Client: Which surface does my minibinder cover on dTDP-3-amino-3,6-dideoxy-alpha-D-galactopyranose 3-N-acetyltransferase?

Target: MENFTTIGKKCKLETGSYITAYSVVEDYCFIAPNVTTTNDNYLGRTKERFKHFKGVTVRRGGRIGGGAVILPGLEIGRDAVVAAGAVVTKNVPPRQIWAGVPANYFRDTPEAQLLENQGWD

Starting binder: DPPPPTVTKYEDVTITLKDGTWTIESDDPDLIIEVLEASDDYLKIKIYDEEDGDSTYLTIENGNVIAADPQ

Consultant: It covers the target's N-terminal strand and neighbouring loops. The binder's third strand pairs with the backbone of target Asn3, Thr5 and Ile7, and its fourth with target Leu13, Ile19 and Ala21. All structures and outcomes here are computed, not measured.

Client: Is binding lower or higher after changing binder glutamate 25 to lysine, isoleucine 33 to proline and glutamate 34 to asparagine?

Consultant: Higher, as predicted; this becomes the working design, the base for further substitutions. Asn34 hydrogen-bonds to target Tyr18 and the Ala21 backbone, while Lys25 removes a like-charge pairing with target Glu2. These gains may outweigh losses such as position 33's backbone bond to target Ala21.

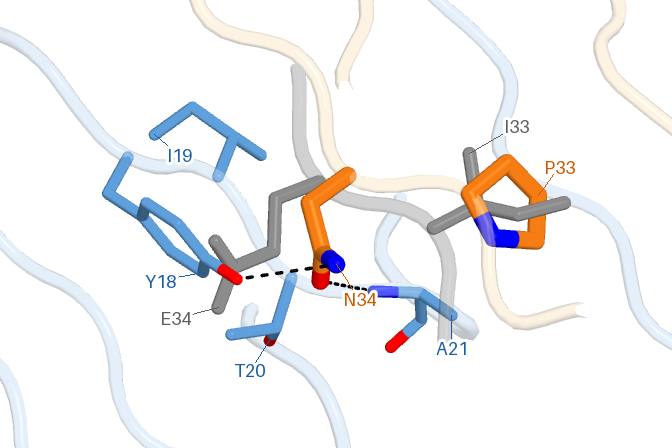
Glutamate 34 to asparagine and isoleucine 33 to proline (old gray, new orange), with target Tyr18 through Ala21 (blue). The close-ups each come from a single predicted structure, whose polar contacts are dashed; a bond that most other predictions lack is treated as absent in the text.

Client: Would threonine 21 to valine with serine 39 to aspartate disrupt binding?

Consultant: No, predicted binding looks undisturbed, though neither is kept. Val21 gives up a hydrogen bond to the target's Lys9 backbone, perhaps offset by Asp39's new salt bridge with target Lys12.

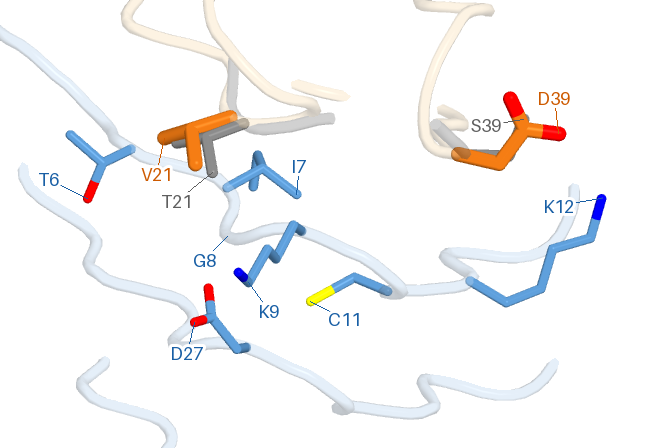
Threonine 21 to valine and serine 39 to aspartate, with target Gly8, Lys9 and Lys12.

Client: Do threonine 21 to tyrosine and alanine 38 to tyrosine make a better or worse binder?

Consultant: A far worse one, computationally. Tyr21 gains a hydrogen bond to target Asp27, but Tyr38 loses alanine's backbone bond and packing with target Leu13, meeting Ile7 and Cys11 instead. Its ring may be too bulky for close backbone pairing.

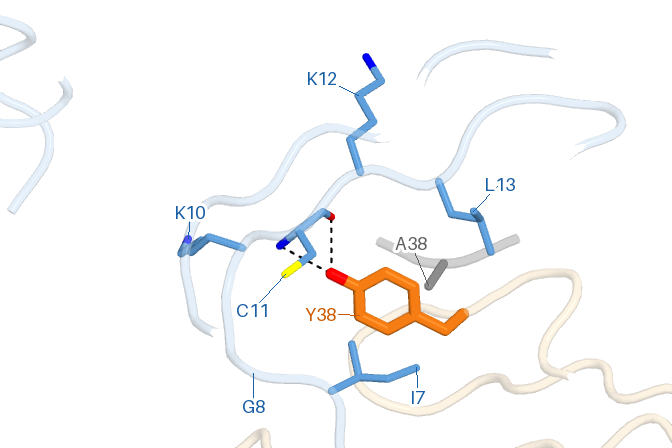
Alanine 38 to tyrosine, with target Ile7, Cys11 and Leu13.

Client: Is binding lower or higher after glycine 20 to tyrosine and lysine 25 to tyrosine?

Consultant: Much lower, in the prediction. The binder sits differently, position 25 leaves target Glu2 and Phe4, and neither tyrosine finds a lasting partner. Replacing a flexible loop glycine could contribute.

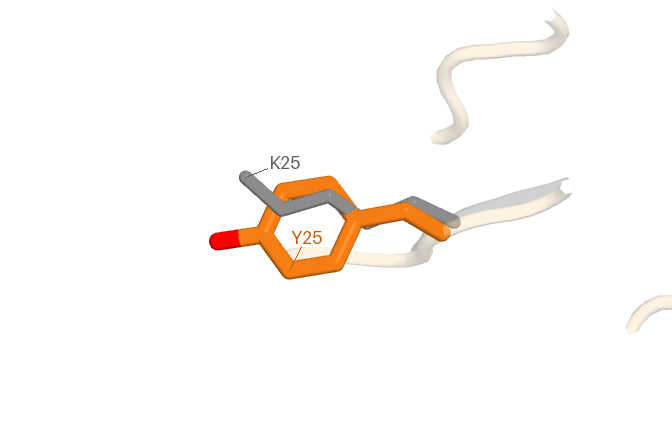
Lysine 25 to tyrosine, with the old binder overlaid on the new pose and no target residue nearby.

Client: Would lysine 25 to arginine and glutamate 50 to lysine disrupt binding?

Consultant: No, modelled binding is comparable, so the working design stands. The new side chains still rest against target Phe4 and Phe50 respectively, suggesting these contacts tolerate different long side chains.

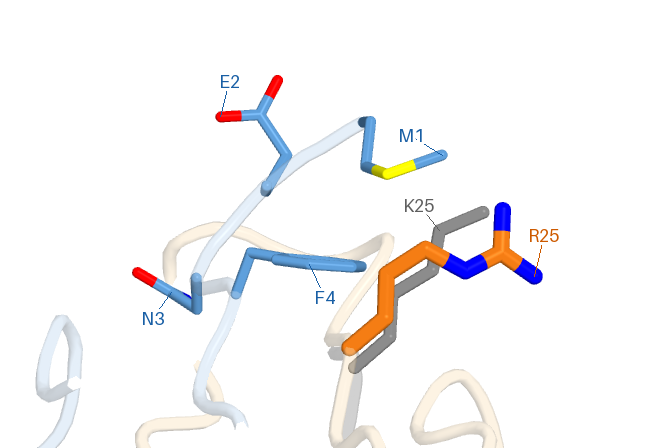
Lysine 25 to arginine, with target Glu2 and Phe4.

Client: Is the binder better or worse with lysine 25 to threonine, glutamate 37 to aspartate and alanine 38 to glutamine?

Consultant: Far worse, by prediction. The old residues touch target Glu2, Phe4, Thr15 and Leu13, but the variant cannot be placed reliably, so contacts cannot identify the cause.

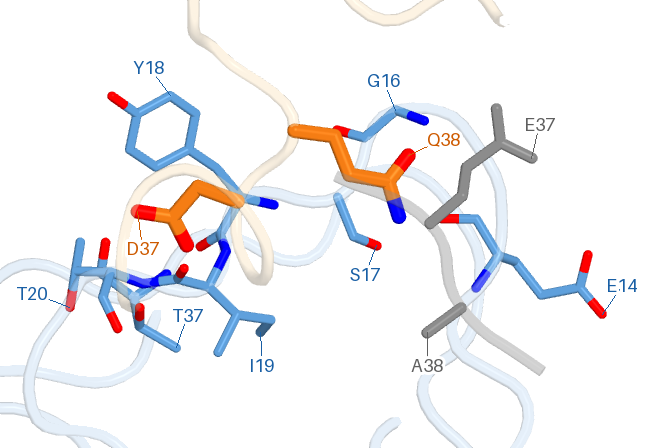
Alanine 38 to glutamine and glutamate 37 to aspartate, overlaid on the earlier pose near target Glu14, Ser17 and Tyr18.

Client: Does binding fall or rise with aspartate 19 to proline, leucine 36 to valine and alanine 38 to tryptophan?

Consultant: Predicted binding falls sharply, leaving no dependable arrangement. Tryptophan may not fit where alanine meets target Leu13, though proline's rigidity or a shorter side chain against target Tyr18 could also matter.

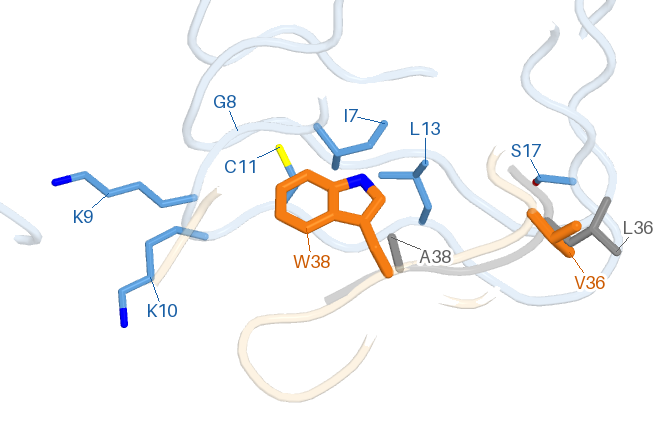
Leucine 36 to valine and alanine 38 to tryptophan, overlaid on the earlier pose near target Ile7, Leu13 and Ser17.

Client: Would asparagine 34 to glutamine and glutamate 37 to aspartate disrupt binding?

Consultant: Yes, it is expected to weaken. Gln34 keeps target Tyr18 but loses Thr20 and the Ala21 backbone bond, perhaps because its amide reaches too far. Asp37's hydrogen bond to target Thr15 apparently cannot compensate.

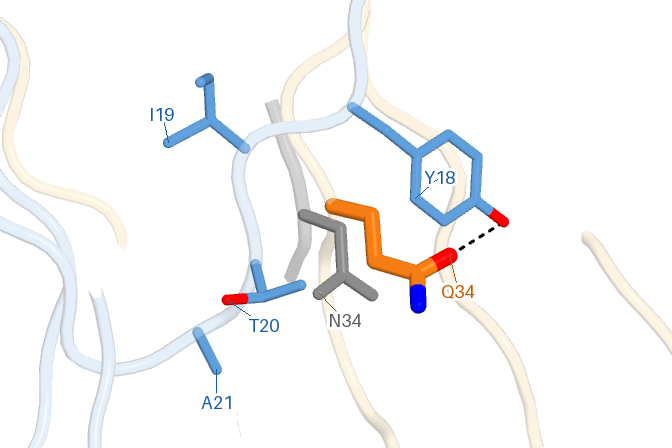
Asparagine 34 to glutamine, with target Tyr18, Thr20 and Ala21.

Client: Do isoleucine 24 to valine, proline 33 to lysine and leucine 36 to isoleucine improve or worsen the binder?

Consultant: They worsen predicted binding. Val24 keeps its backbone pairing, Lys33 bonds to target Asn3 and Ala21, and Ile36 adds target Ser17. Binder Asn34 loses its bond to target Ala21, but these mixed changes offer no clear explanation.

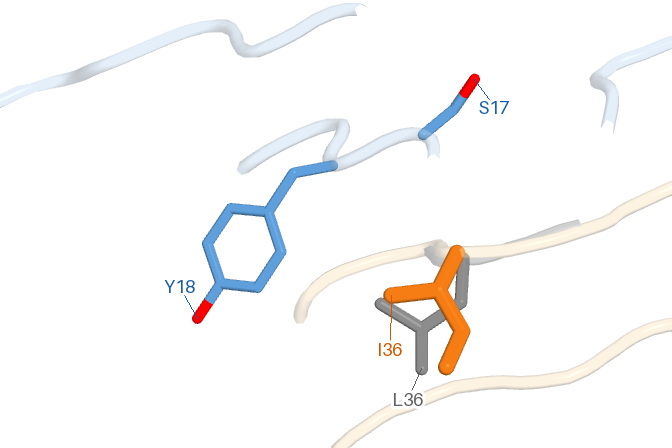
Leucine 36 to isoleucine, with target Ser17 and Tyr18.

Client: Is binding lower or higher after lysine 25 to glutamate and asparagine 34 to valine?

Consultant: Neither; it is predicted to be essentially the same, and the working design stays. Glu25 only grazes the target, and Val34 lies against target Tyr18 without asparagine's hydrogen bonds. A new bond from binder Lys46 to that tyrosine may compensate.

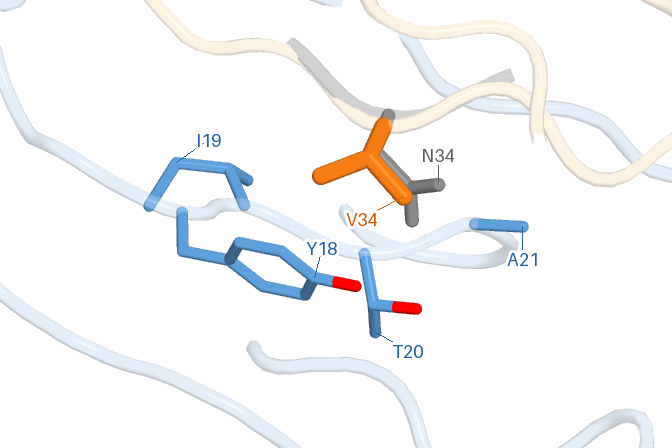
Asparagine 34 to valine, with target Tyr18 through Ala21.

Client: Would lysine 18 to aspartate and lysine 46 to glutamate disrupt binding?

Consultant: No, they enhance predicted binding, and both join the working design. On the fifth strand, Glu46 retains lysine's packing against target Tyr18 and adds a hydrogen bond, as suits a carboxylate near a hydroxyl. Binder position 18 has no persistent target contact either way, though it could help indirectly.

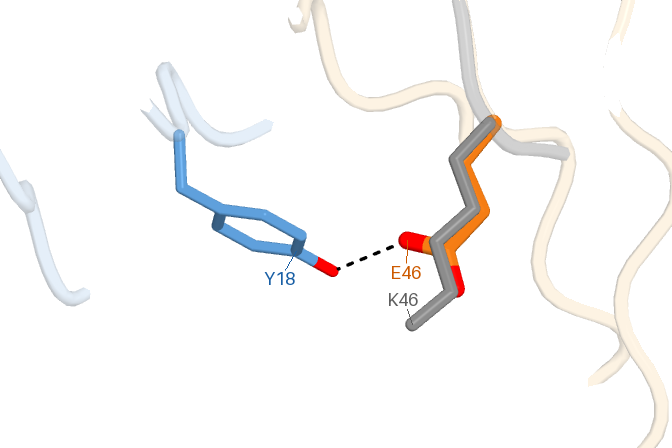
Lysine 46 to glutamate, with target Tyr18.

Client: Do alanine 38 to glutamate and glutamate 50 to serine give a better or worse binder?

Consultant: A worse one, as modelled. The binder repositions, and these positions lose target Leu13 and Phe50 respectively. A charged side chain probably suits alanine's nonpolar surroundings poorly, and serine may lack reach.

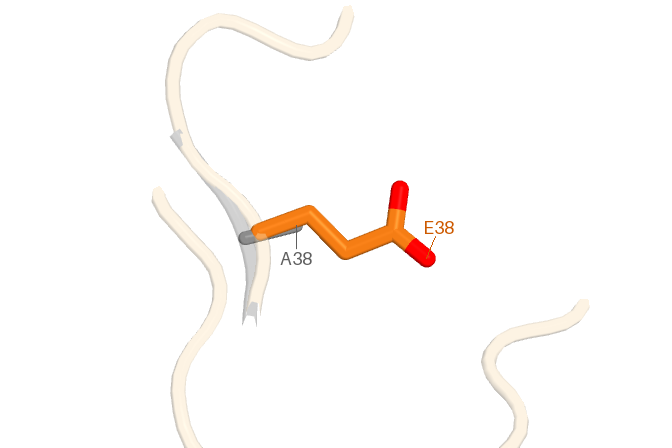
Alanine 38 to glutamate, with the old binder overlaid on the new pose and no target residue nearby.

Client: Is binding lower or higher with isoleucine 24 to arginine and glutamate 37 to tyrosine?

Consultant: Far lower, by prediction, with no trustworthy placement. Ile24 pairs with target Thr5, and Glu37 touches target Thr15. A long, charged arginine might unsettle that strand pairing, but the cause is unresolved.

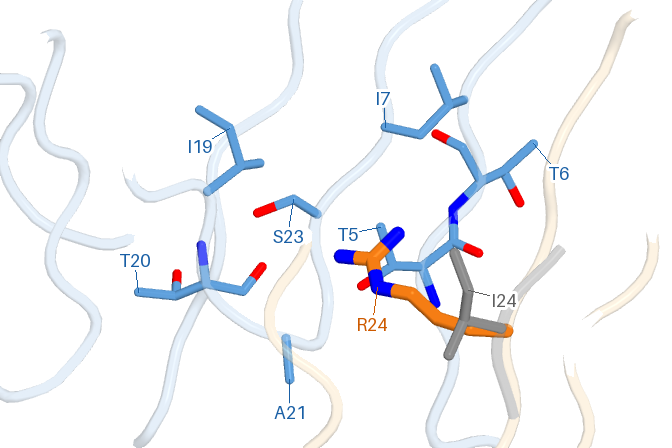
Isoleucine 24 to arginine, overlaid on the earlier pose near target Thr5, Ile7 and Ile19.

Client: Would asparagine 34 to glutamate and alanine 38 to methionine disrupt binding?

Consultant: Yes, severely, in the prediction. Glu34 loses the backbone bond to target Ala21. Met38 keeps target Leu13 and adds Ile7, Cys11 and Lys12, yet binder Trp22 and Glu46 lose their packing against target Ile7 and Tyr18 respectively. Methionine may crowd its neighbours.

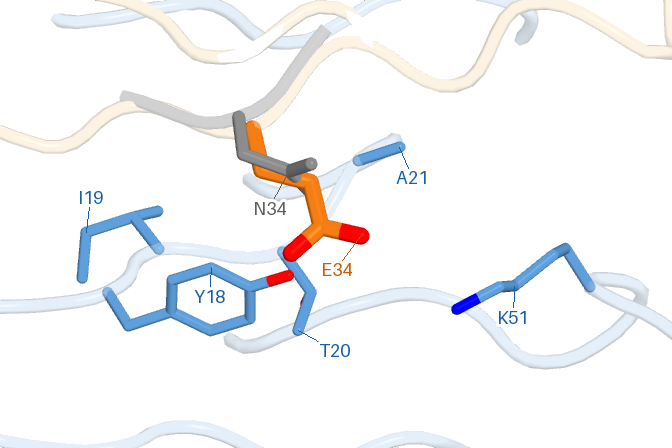
Asparagine 34 to glutamate, with target Tyr18, Thr20 and Ala21.

Client: Is the binder better or worse after aspartate 1 to glycine and isoleucine 32 to leucine?

Consultant: Better, as computed, and both enter the working design. Leu32 settles against target Ala21 and Tyr22, which isoleucine only brushes, perhaps because leucine branches farther from the backbone. Binder Val35 and Glu50 gain target Ile7 and Phe53 respectively, although binder Pro33 loses a backbone bond. Position 1 makes no lasting contact, but its effect is not isolated.

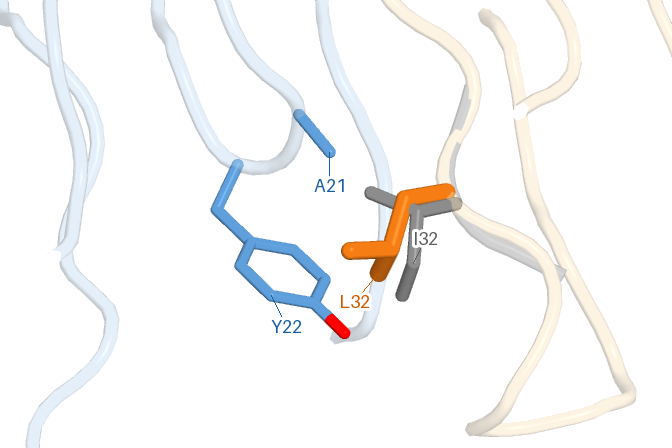
Isoleucine 32 to leucine, with target Ala21 and Tyr22.

Client: Does binding fall or rise after asparagine 34 to aspartate, alanine 38 to valine and serine 39 to aspartate?

Consultant: It is predicted to fall. Asp34 preserves asparagine's contacts, Val38 adds target Ile7, and Asp39 forms a salt bridge with target Lys12. However, binder Asp40 loses its packing and backbone bond with target Lys10, and binder Leu32 leaves target Ala21. Valine's bulk may shift the strand.

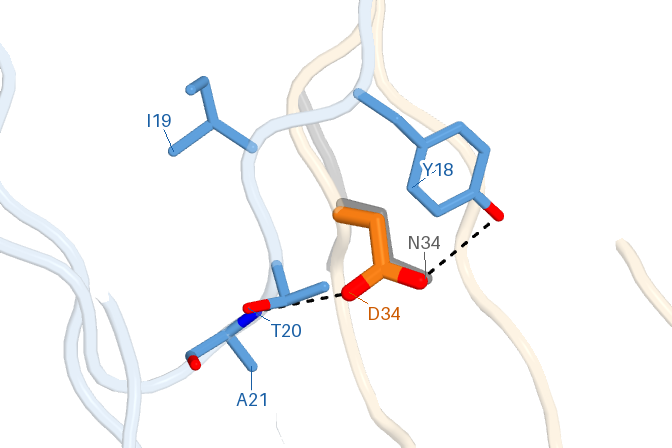
Asparagine 34 to aspartate, with target Tyr18 through Ala21.

Client: Which design is best overall?

Consultant: The working design carrying Gly1, Asp18, Lys25, Leu32, Pro33, Asn34 and Glu46. Its predicted binding is far better than the starting binder's, and its interface is confidently modelled.

Final binder: GPPPPTVTKYEDVTITLDDGTWTIKSDDPDLLPNVLEASDDYLKIEIYDEEDGDSTYLTIENGNVIAADPQ

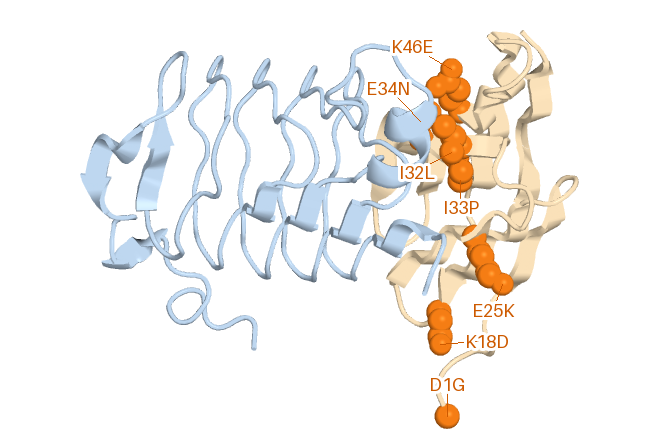
The final complex, target pale blue and binder pale orange, with substituted side chains as orange spheres.

Client: What does this target want from a binder?

Consultant: The predictions favor backbone pairing through binder Trp22, Ile24 and Ser26 on one strand and Val35 and Ala38 on the next, with nonpolar side chains against target Ile7 and Leu13. They favor designs with leucine at 32 beside target Ala21 and Tyr22, and hydrogen-bonding partners for target Tyr18, such as Asn34 and Glu46, though Val34 is tolerated in one combination. Acidic binder Asp40 and Glu50 meet target Lys10 and Arg49, although positions 25 and 50 accept either charge.

The predictions argue against enlarging Ala38: every variant replacing it fares worse, albeit always alongside other substitutions. More tentatively, they discourage lengthening Asn34, adding bulk at Gly20 or putting a charge at position 24.